Shaping a minibinder for a Pseudomonas LytTR protein

The target is a LytTR family DNA-binding domain-containing protein from Pseudomonas, possibly just one domain of it.

Target sequence: MDGITCTKGRGKPQQLPLSAFCYFKADSKYVVGFDDGGQEYLMGHLTTLKTLKDAHPELVATHRSYLAARPITAVEKAWGGGLFAKGDNFQIPISRRYAPAIRALARQN

The starting binder is a helical minibinder of 93 residues: SEEAEEAIIERLRRLFRSLKRAVQEQAAEDEDDDEDDDDDEEIARLVRSILMQQARVLMKKRGVRSPRFKRRIRALIRSMMRELRRDFRRRRQ

Computed backbone of the complex, before any changes:
Amino acid sequence: MDGITCTKGRGKPQQLPLSAFCYFKADSKYVVGFDDGGQEYLMGHLTTLKTLKDAHPELVATHRSYLAARPITAVEKAWGGGLFAKGDNFQIPISRRYAPAIRALARQN
Amino acid sequence: SEEAEEAIIERLRRLFRSLKRAVQEQAAEDEDDDEDDDDDEEIARLVRSILMQQARVLMKKRGVRSPRFKRRIRALIRSMMRELRRDFRRRRQ
Repeated sequence: MDGITCTKGRGKPQQLPLSAFCYFKADSKYVVGFDDGGQEYLMGHLTTLKTLKDAHPELVATHRSYLAARPITAVEKAWGGGLFAKGDNFQIPISRRYAPAIRALARQN
Repeated sequence: SEEAEEAIIERLRRLFRSLKRAVQEQAAEDEDDDEDDDDDEEIARLVRSILMQQARVLMKKRGVRSPRFKRRIRALIRSMMRELRRDFRRRRQ
């Protein structure tokens, strides 16, 4: 459970613990991690959502492009019909196939 | 403590029953000809991740750090996953 290599803006690479992040997003050819304040951290170029899940099996996929790193406490429906997983300081989309499991998790929280 | 450990196990069992029910109900409602093994495995991996995340949350909340208990939890989750995958195979028949 060593730190995750990431870069903030144009800064130098740094190591942050998994606990620094609320969620991860696959964005084109990169993965971005987000902290409590919405700060974006670019992951190393070899990092994928798959490699993150392999290293951290407790990360919960809500969508093919999103991993939740913190507990999900609610599921909300947007006016346009999309579903979102919500927790402290984050809200990320849920794919239809994943929705039943994510709702069950949220209910227990 | 032994009481905290048993509470964690009961919470995980309750969560697993809820997850299994939810996933099975969705499959029955959305069943179509295009369902395949890759979709079931994707859902199984999601269920496993949920159980692992919740186990870590509960152990931290209750202050349980025993390596022996962590092994017991991993064995419990493996058993749950075997049951879930068995249920997926029955539905395909």

The site combines a helical stretch of the target, from Arg97 to Gln108, with Asn109, Pro71 and a loop and strand running from Pro57 to Ala61. The binder's first two helices lie against it. All structures and binding outcomes here come from computation, not measurement. Each mutant carries edits to the reference, the best binder so far, and is compared with it.

1. Q: What is the expected binding outcome of S18D/Q26V/M52L/Q53A? A: Probably improved binding. In binder helix 2, Ala53 gives up glutamine's hydrogen bond to the backbone of target Glu58 and its contact with Val60, while Leu52 still rests on target Pro57 and Glu58. In helix 1, Val26 keeps target Pro100 covered, a natural job for a nonpolar side chain, and Asp18 only grazes target Ala104. Binder Gln54 gains a hydrogen bond to target Gln108, and binder Val57 reaches target Pro71. No edit can be credited alone, and all four enter the reference.

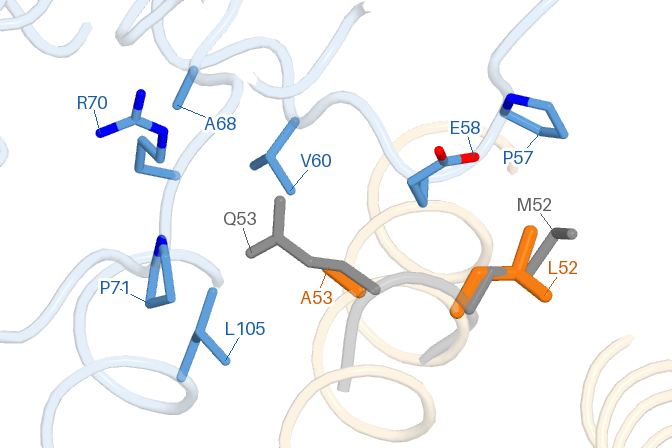
Q53A and M52L near target Pro57, Glu58 and Val60, with old side chains gray, new ones orange and target residues blue. Dashes in these pictures mark polar contacts in a single prediction; only those that persist from model to model count as bonds in the text.

2. Q: What's the binding verdict on L15E/V26I/I43D/S49Y? A: Unfavorable: much weaker predicted binding, with no reliable pose. Acids replace binder Leu15, which lay on target Ala104 and Gln108, and binder Ile43, which lay on target Arg97 and Tyr98. Tyrosine replaces binder Ser49, which hydrogen-bonded to the backbone of target Pro57 and Leu59. Burying charge or disturbing those bonds could each be costly.

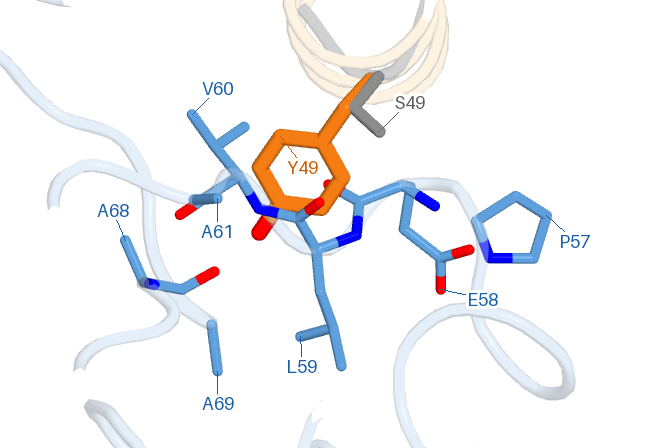
S49Y laid onto the reference pose, beside target Pro57, Leu59 and Val60.

3. Q: Does R11Q/D30E/D39L/I43L weaken the interaction between binder and target? A: No, it is predicted to tighten. The salt bridge to target Arg97 passes from binder Asp39 to the lengthened Glu30 on helix 1, while Leu39 packs against that arginine. Pairing its charge and covering its nonpolar stem may suit it well. Binder Gln11 keeps a main-chain hydrogen bond to target Gln108 but sheds arginine's other contacts, and binder Leu43 only brushes target Arg97 and Tyr98. This mutant becomes the reference.

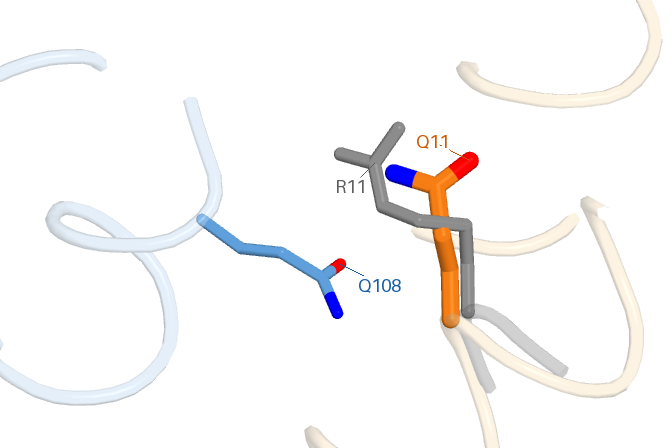
R11Q beside target Gln108.

4. Q: I'm curious: does L19R/E42Q/L52M/L58F hold the target more firmly than the reference does? A: No, far less firmly by prediction, and its placement is uncertain. Binder Leu19 covered target Ala101, an unpromising partner for arginine. Binder Glu42 packed on and hydrogen-bonded to target Tyr98, and neutral glutamine may accept that bond less well. Met52 merely restores the starting residue.

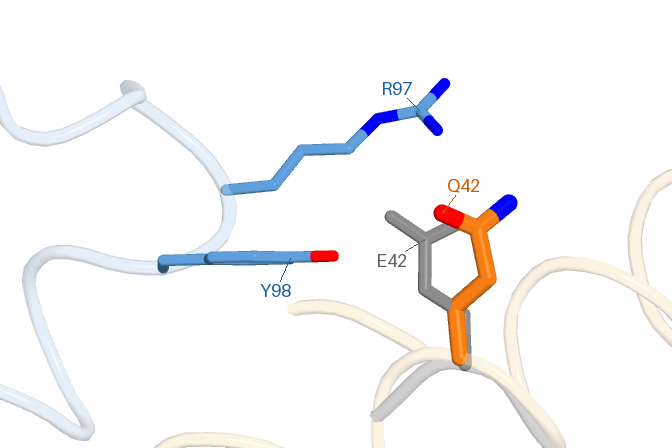
E42Q laid onto the reference pose, near target Arg97 and Tyr98.

5. Q: What is the expected outcome of E42Q/L43Y/S49I/Q54S? A: Probably greatly diminished binding, and no dependable pose emerges. Besides altering binder Glu42, this removes the Ser49 hydroxyl from beside the target's loop backbone. Serine is also probably too short to match binder Gln54's hydrogen bonds to target Gln108 and Asn109.

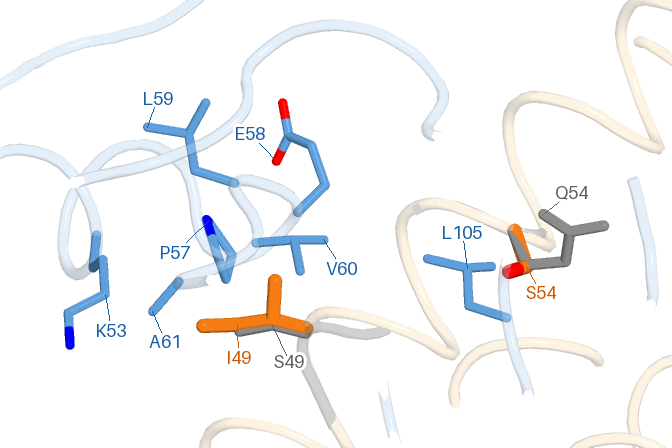
Q54S and S49I laid onto the reference pose, with target Pro57, Leu59 and Leu105.

6. Q: What's the verdict on Q11D/E42Y/L46M/L52A? A: Unfavorable: far weaker modelled binding, without a trustworthy pose. Binder Glu42 and Leu46 both sat against target Tyr98, with Leu46 also on Ala101, so their replacement may spoil the fit around that ring. Binder Ala52 offers less cover for target Pro57 and Glu58.

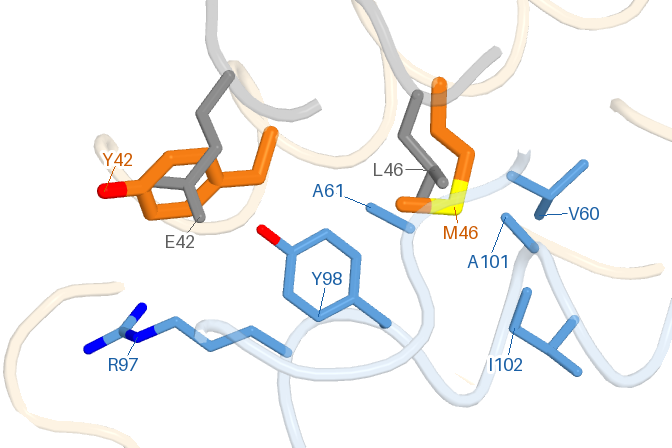
L46M and E42Y around target Tyr98 and Ala101.

7. Q: Does L19V/Q24L/K61R/R62L weaken the interaction? A: No, it is essentially unaffected in the prediction, and the reference stays. The smaller binder Val19 only skims target Ala101 and Ala104, and binder Arg61 brushes target Gln108 and Asn109. Binder positions 24 and 62 make no lasting contact. Packing gained and lost elsewhere may balance out.

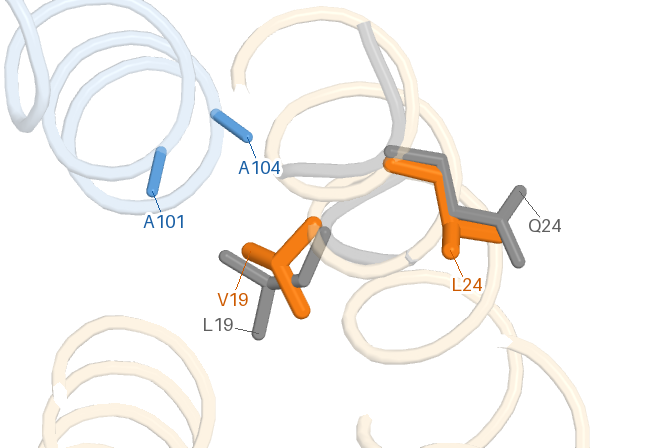
L19V and Q24L, shown with target Ala101 and Ala104.

8. Q: Is the target held more firmly with L19I/E42K/L46I/A53Y? A: No, far less firmly according to the model, which cannot place the binder reliably. Lysine at binder position 42 cannot accept a hydrogen bond from target Tyr98 and brings positive charge near target Arg97. Isoleucine reshapes binder positions 19 and 46 over target Ala101, and Tyr53 adds bulk by target Glu58. Any of these could contribute.

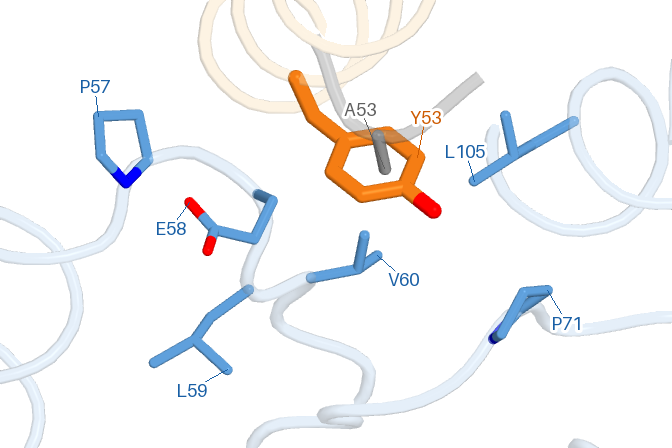
A53Y near target Glu58, Val60 and Pro71.

9. Q: What outcome is expected of E42M/S49D/A53Q/L58V? A: Probably much diminished binding. Binder Met42 packs on target Arg97 and Tyr98 but loses the hydrogen bond. Binder Asp49 trades serine's backbone bonds for a salt bridge to target Lys53, and binder Gln53 bonds to the backbone of target Glu58 and Arg70. Binder Val58 loses a faint contact with target Gln108. The new polar contacts apparently fail to repay what is lost.

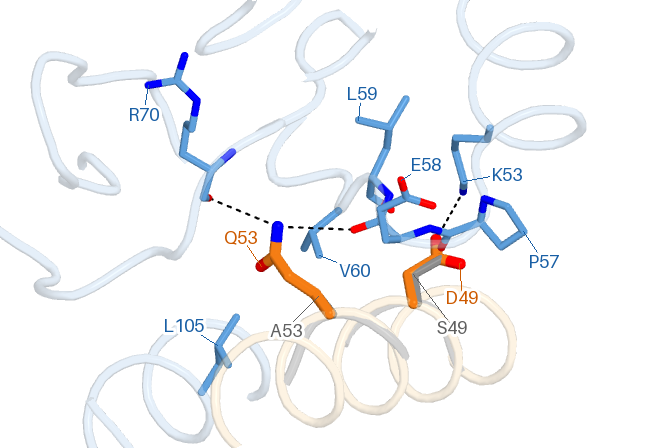
A53Q and S49D with target Lys53, Glu58 and Arg70.

10. Q: What's the binding verdict on V26I/E42V/S49R/L58F? A: Unfavorable: much weaker computed binding, and no settled pose. Ile26 adds little to the binder valine that lay on target Arg97 and Pro100. Likelier causes are binder Val42, whose side chain cannot hydrogen-bond to target Tyr98, and a long arginine replacing binder Ser49 against the target's loop.

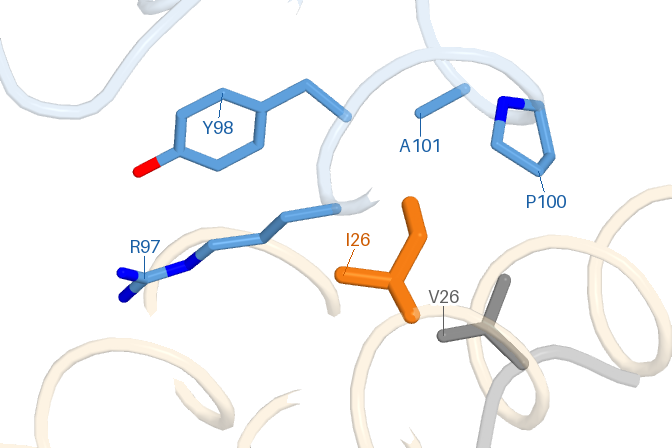
V26I near target Arg97 and Pro100.

11. Q: Does A7S/L19V/V47T/R92M loosen the complex? A: No, predicted binding is essentially unaffected, so the reference stands. Binder Val19 again makes only light contact with target Ala101 and Ala104, and the other edited residues have no steady target partner. Position 19 appears to tolerate a somewhat smaller nonpolar side chain.

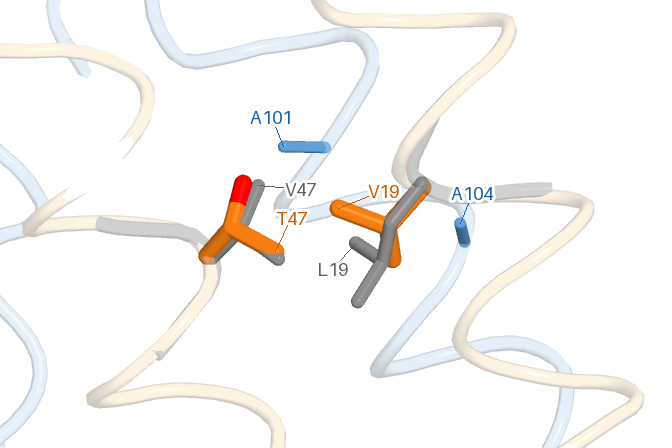
L19V and V47T, shown with target Ala101 and Ala104.

12. Q: Does E2R/R45D/V57I/K61R leave the target more firmly bound? A: No, about as firmly in the model, and the edits are not kept. Binder Ile57 rests on target Pro71 as valine did, and binder positions 2 and 45 stay clear of the target. Binder Arg61 adds a hydrogen bond to target Asn109, perhaps worth little at a wet edge of the interface.

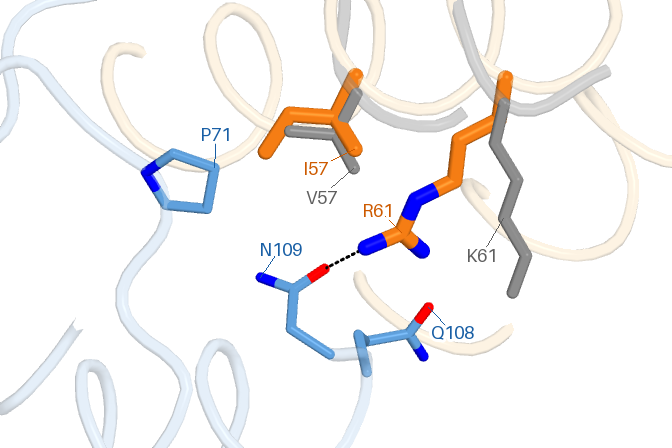
V57I and K61R with target Pro71, Gln108 and Asn109.

13. Q: What is the expected binding outcome of L12K/L39H/I50E/L58F? A: Probably sharply diminished binding, with the pose left uncertain. Binder Ile50 sat among target Val60, Ala101 and Leu105, a nonpolar patch where glutamate would pay to shed water and find no countercharge. That is a plausible cause, though His39 also alters the binder's packing on target Arg97.

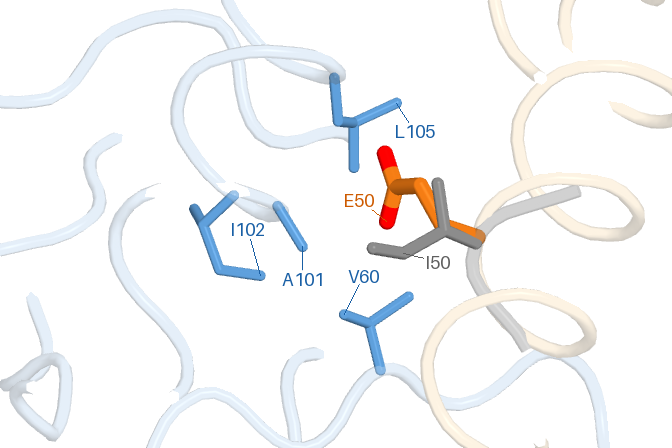
I50E laid onto the reference pose, among target Val60, Ala101 and Leu105.

14. Q: What's the verdict on L15T/L39A/I50W/V57F? A: Unfavorable: far weaker predicted binding, and no credible pose. Tryptophan is nonpolar but may be too large for binder Ile50's place, and Phe57 adds bulk by target Pro71. Meanwhile binder Thr15 and Ala39 shrink side chains that covered target Ala104, Gln108 and Arg97.

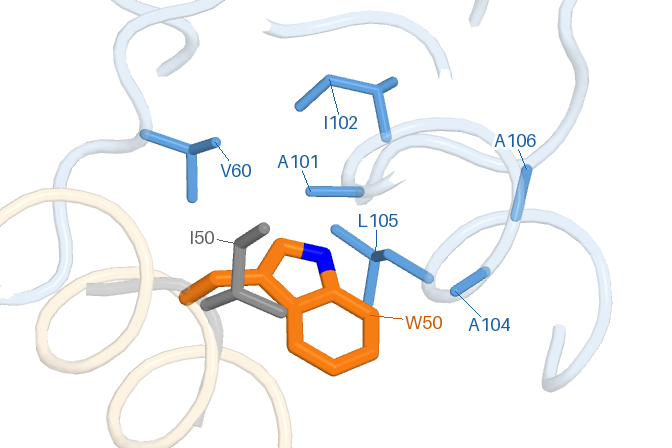
I50W laid onto the reference pose, among target Val60, Ala101 and Leu105.

15. Q: Does L19D/V26S/L43P/A53S weaken the interaction? A: Yes, greatly in the prediction, and the binder sits differently. Binder Asp19 leaves target Ala101 for Pro100, Ala104 and a salt bridge with Arg107. Binder Ser26 moves to target Leu83, and binder Ser53 loses target Glu58. Binder Pro43 packs on target Arg97 and Tyr98, but proline may strain helix 2. Lost nonpolar cover could also explain the shift.

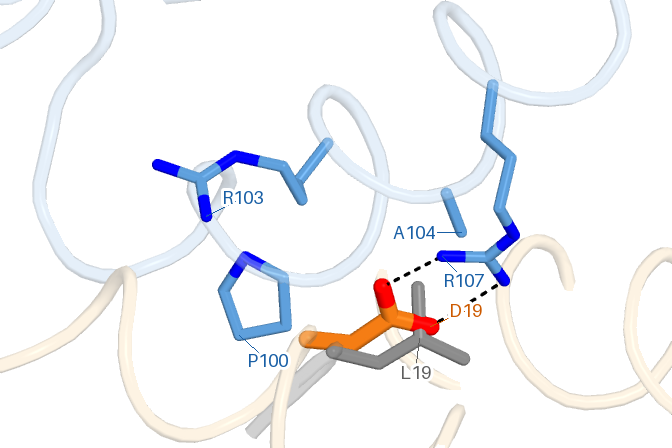
L19D, with the old binder laid onto the new pose, near target Pro100, Ala104 and Arg107.

16. Q: Does A27L/A53H/R62L/F88L hold the target more firmly than the reference? A: No, the computed grip is about equal, and the reference remains. Binder His53 hydrogen-bonds to the backbone of target Glu58 and also reaches Val60, Arg70 and Leu105, so there is room here for a ring. Binder Ser49, however, loses its bond to target Leu59, possibly offsetting this. The other edited residues make no lasting contact.

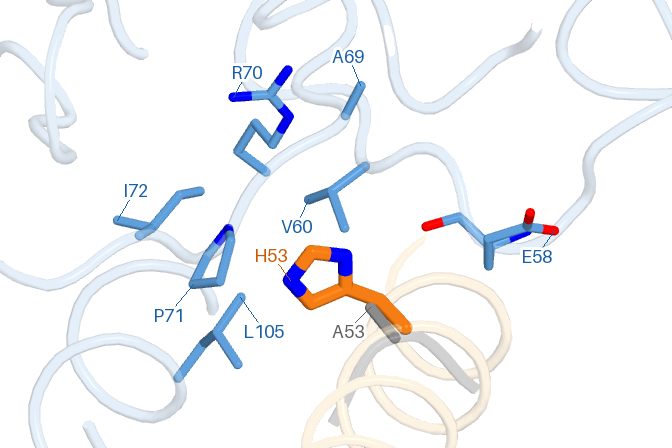
A53H among target Glu58, Val60, Arg70 and Leu105.

17. Q: What outcome is expected of L19M/L43F/S49E/I50T? A: Probably greatly diminished binding, with no well-defined pose. Binder Thr50 offers less nonpolar surface to target Val60, Ala101 and Leu105, and binder Glu49 cannot donate serine's hydrogen bonds to the target backbone. Both are plausible causes, but the changes at positions 19 and 43 cannot be excluded.

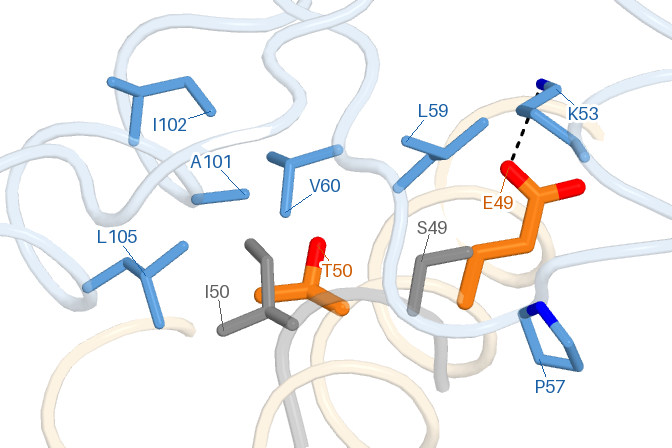
I50T and S49E laid onto the reference pose, with target Pro57, Leu59, Val60 and Leu105.

18. Q: What's the binding verdict on D18S/E42Q/Q54R/R56Y? A: Unfavorable: much weaker predicted binding. Binder Gln42 loses target Tyr98 and just grazes Arg97. Binder Arg54 still hydrogen-bonds to target Asn109 and now to the Gln108 backbone, but no longer packs on Leu105. Binder Tyr56 keeps contact with target Glu58, Ser18 stays marginal, and binder Ser49 loses its bond to target Pro57. The lost hold on Tyr98 may well matter, since every mutant replacing Glu42 fares badly, though always alongside other edits.

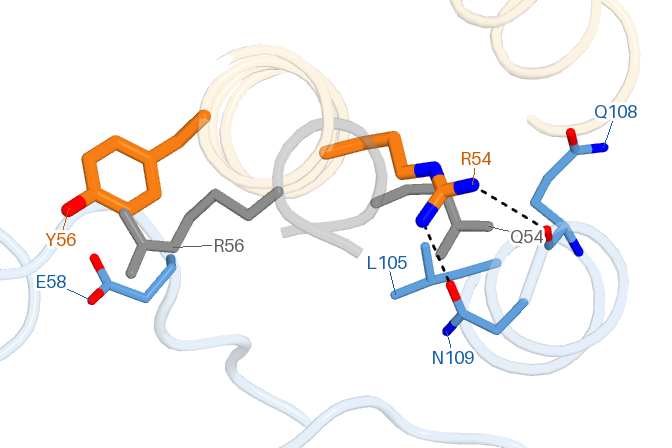
Q54R and R56Y with target Glu58, Leu105, Gln108 and Asn109.

The best design overall is mutant 3, which carries S18D/Q26V/M52L/Q53A and R11Q/D30E/D39L/I43L. It is predicted to bind far better than the starting design, with a confidently modelled interface.

Final sequence: SEEAEEAIIEQLRRLFRDLKRAVQEVAAEEEDDDEDDDLDEELARLVRSILLAQARVLMKKRGVRSPRFKRRIRALIRSMMRELRRDFRRRRQ

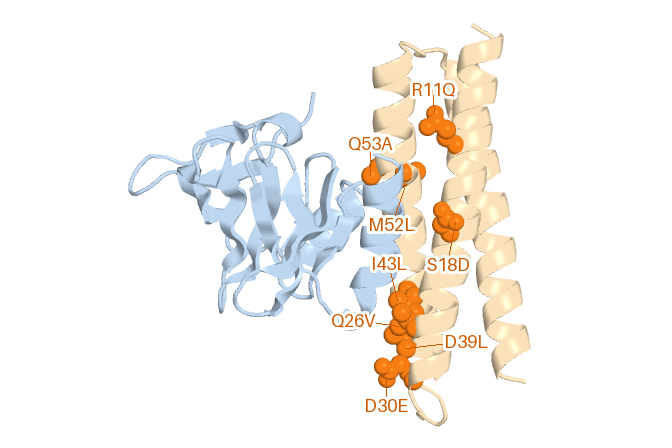
The final complex, with the target pale blue, the binder pale orange and side chains that differ from the start as orange spheres.

What does this target want from a binder? Bearing in mind that no edit is tested alone, the predictions favor a nonpolar center held by well-placed polar groups. On binder helix 2, they favor Ile50 on target Val60, Ala101 and Leu105, with Leu46 and a hydrogen-bonding Glu42 against target Tyr98. They also favor a small hydroxyl, Ser49, at the target's loop backbone, and Gln54 reaching target Gln108 and Asn109. On helix 1, they favor Leu15, leucine or valine at 19, and Val26 along the target helix. Binder Glu30 and Leu39 together suit target Arg97.

Binder positions 53, 57 and 61 allow some variation, though extra contacts there bring no predicted gain. The predictions argue against replacing Glu42 or Ser49, putting charge at 15, 19 or 50, changing the size or polarity of Ile50, and placing proline in helix 2.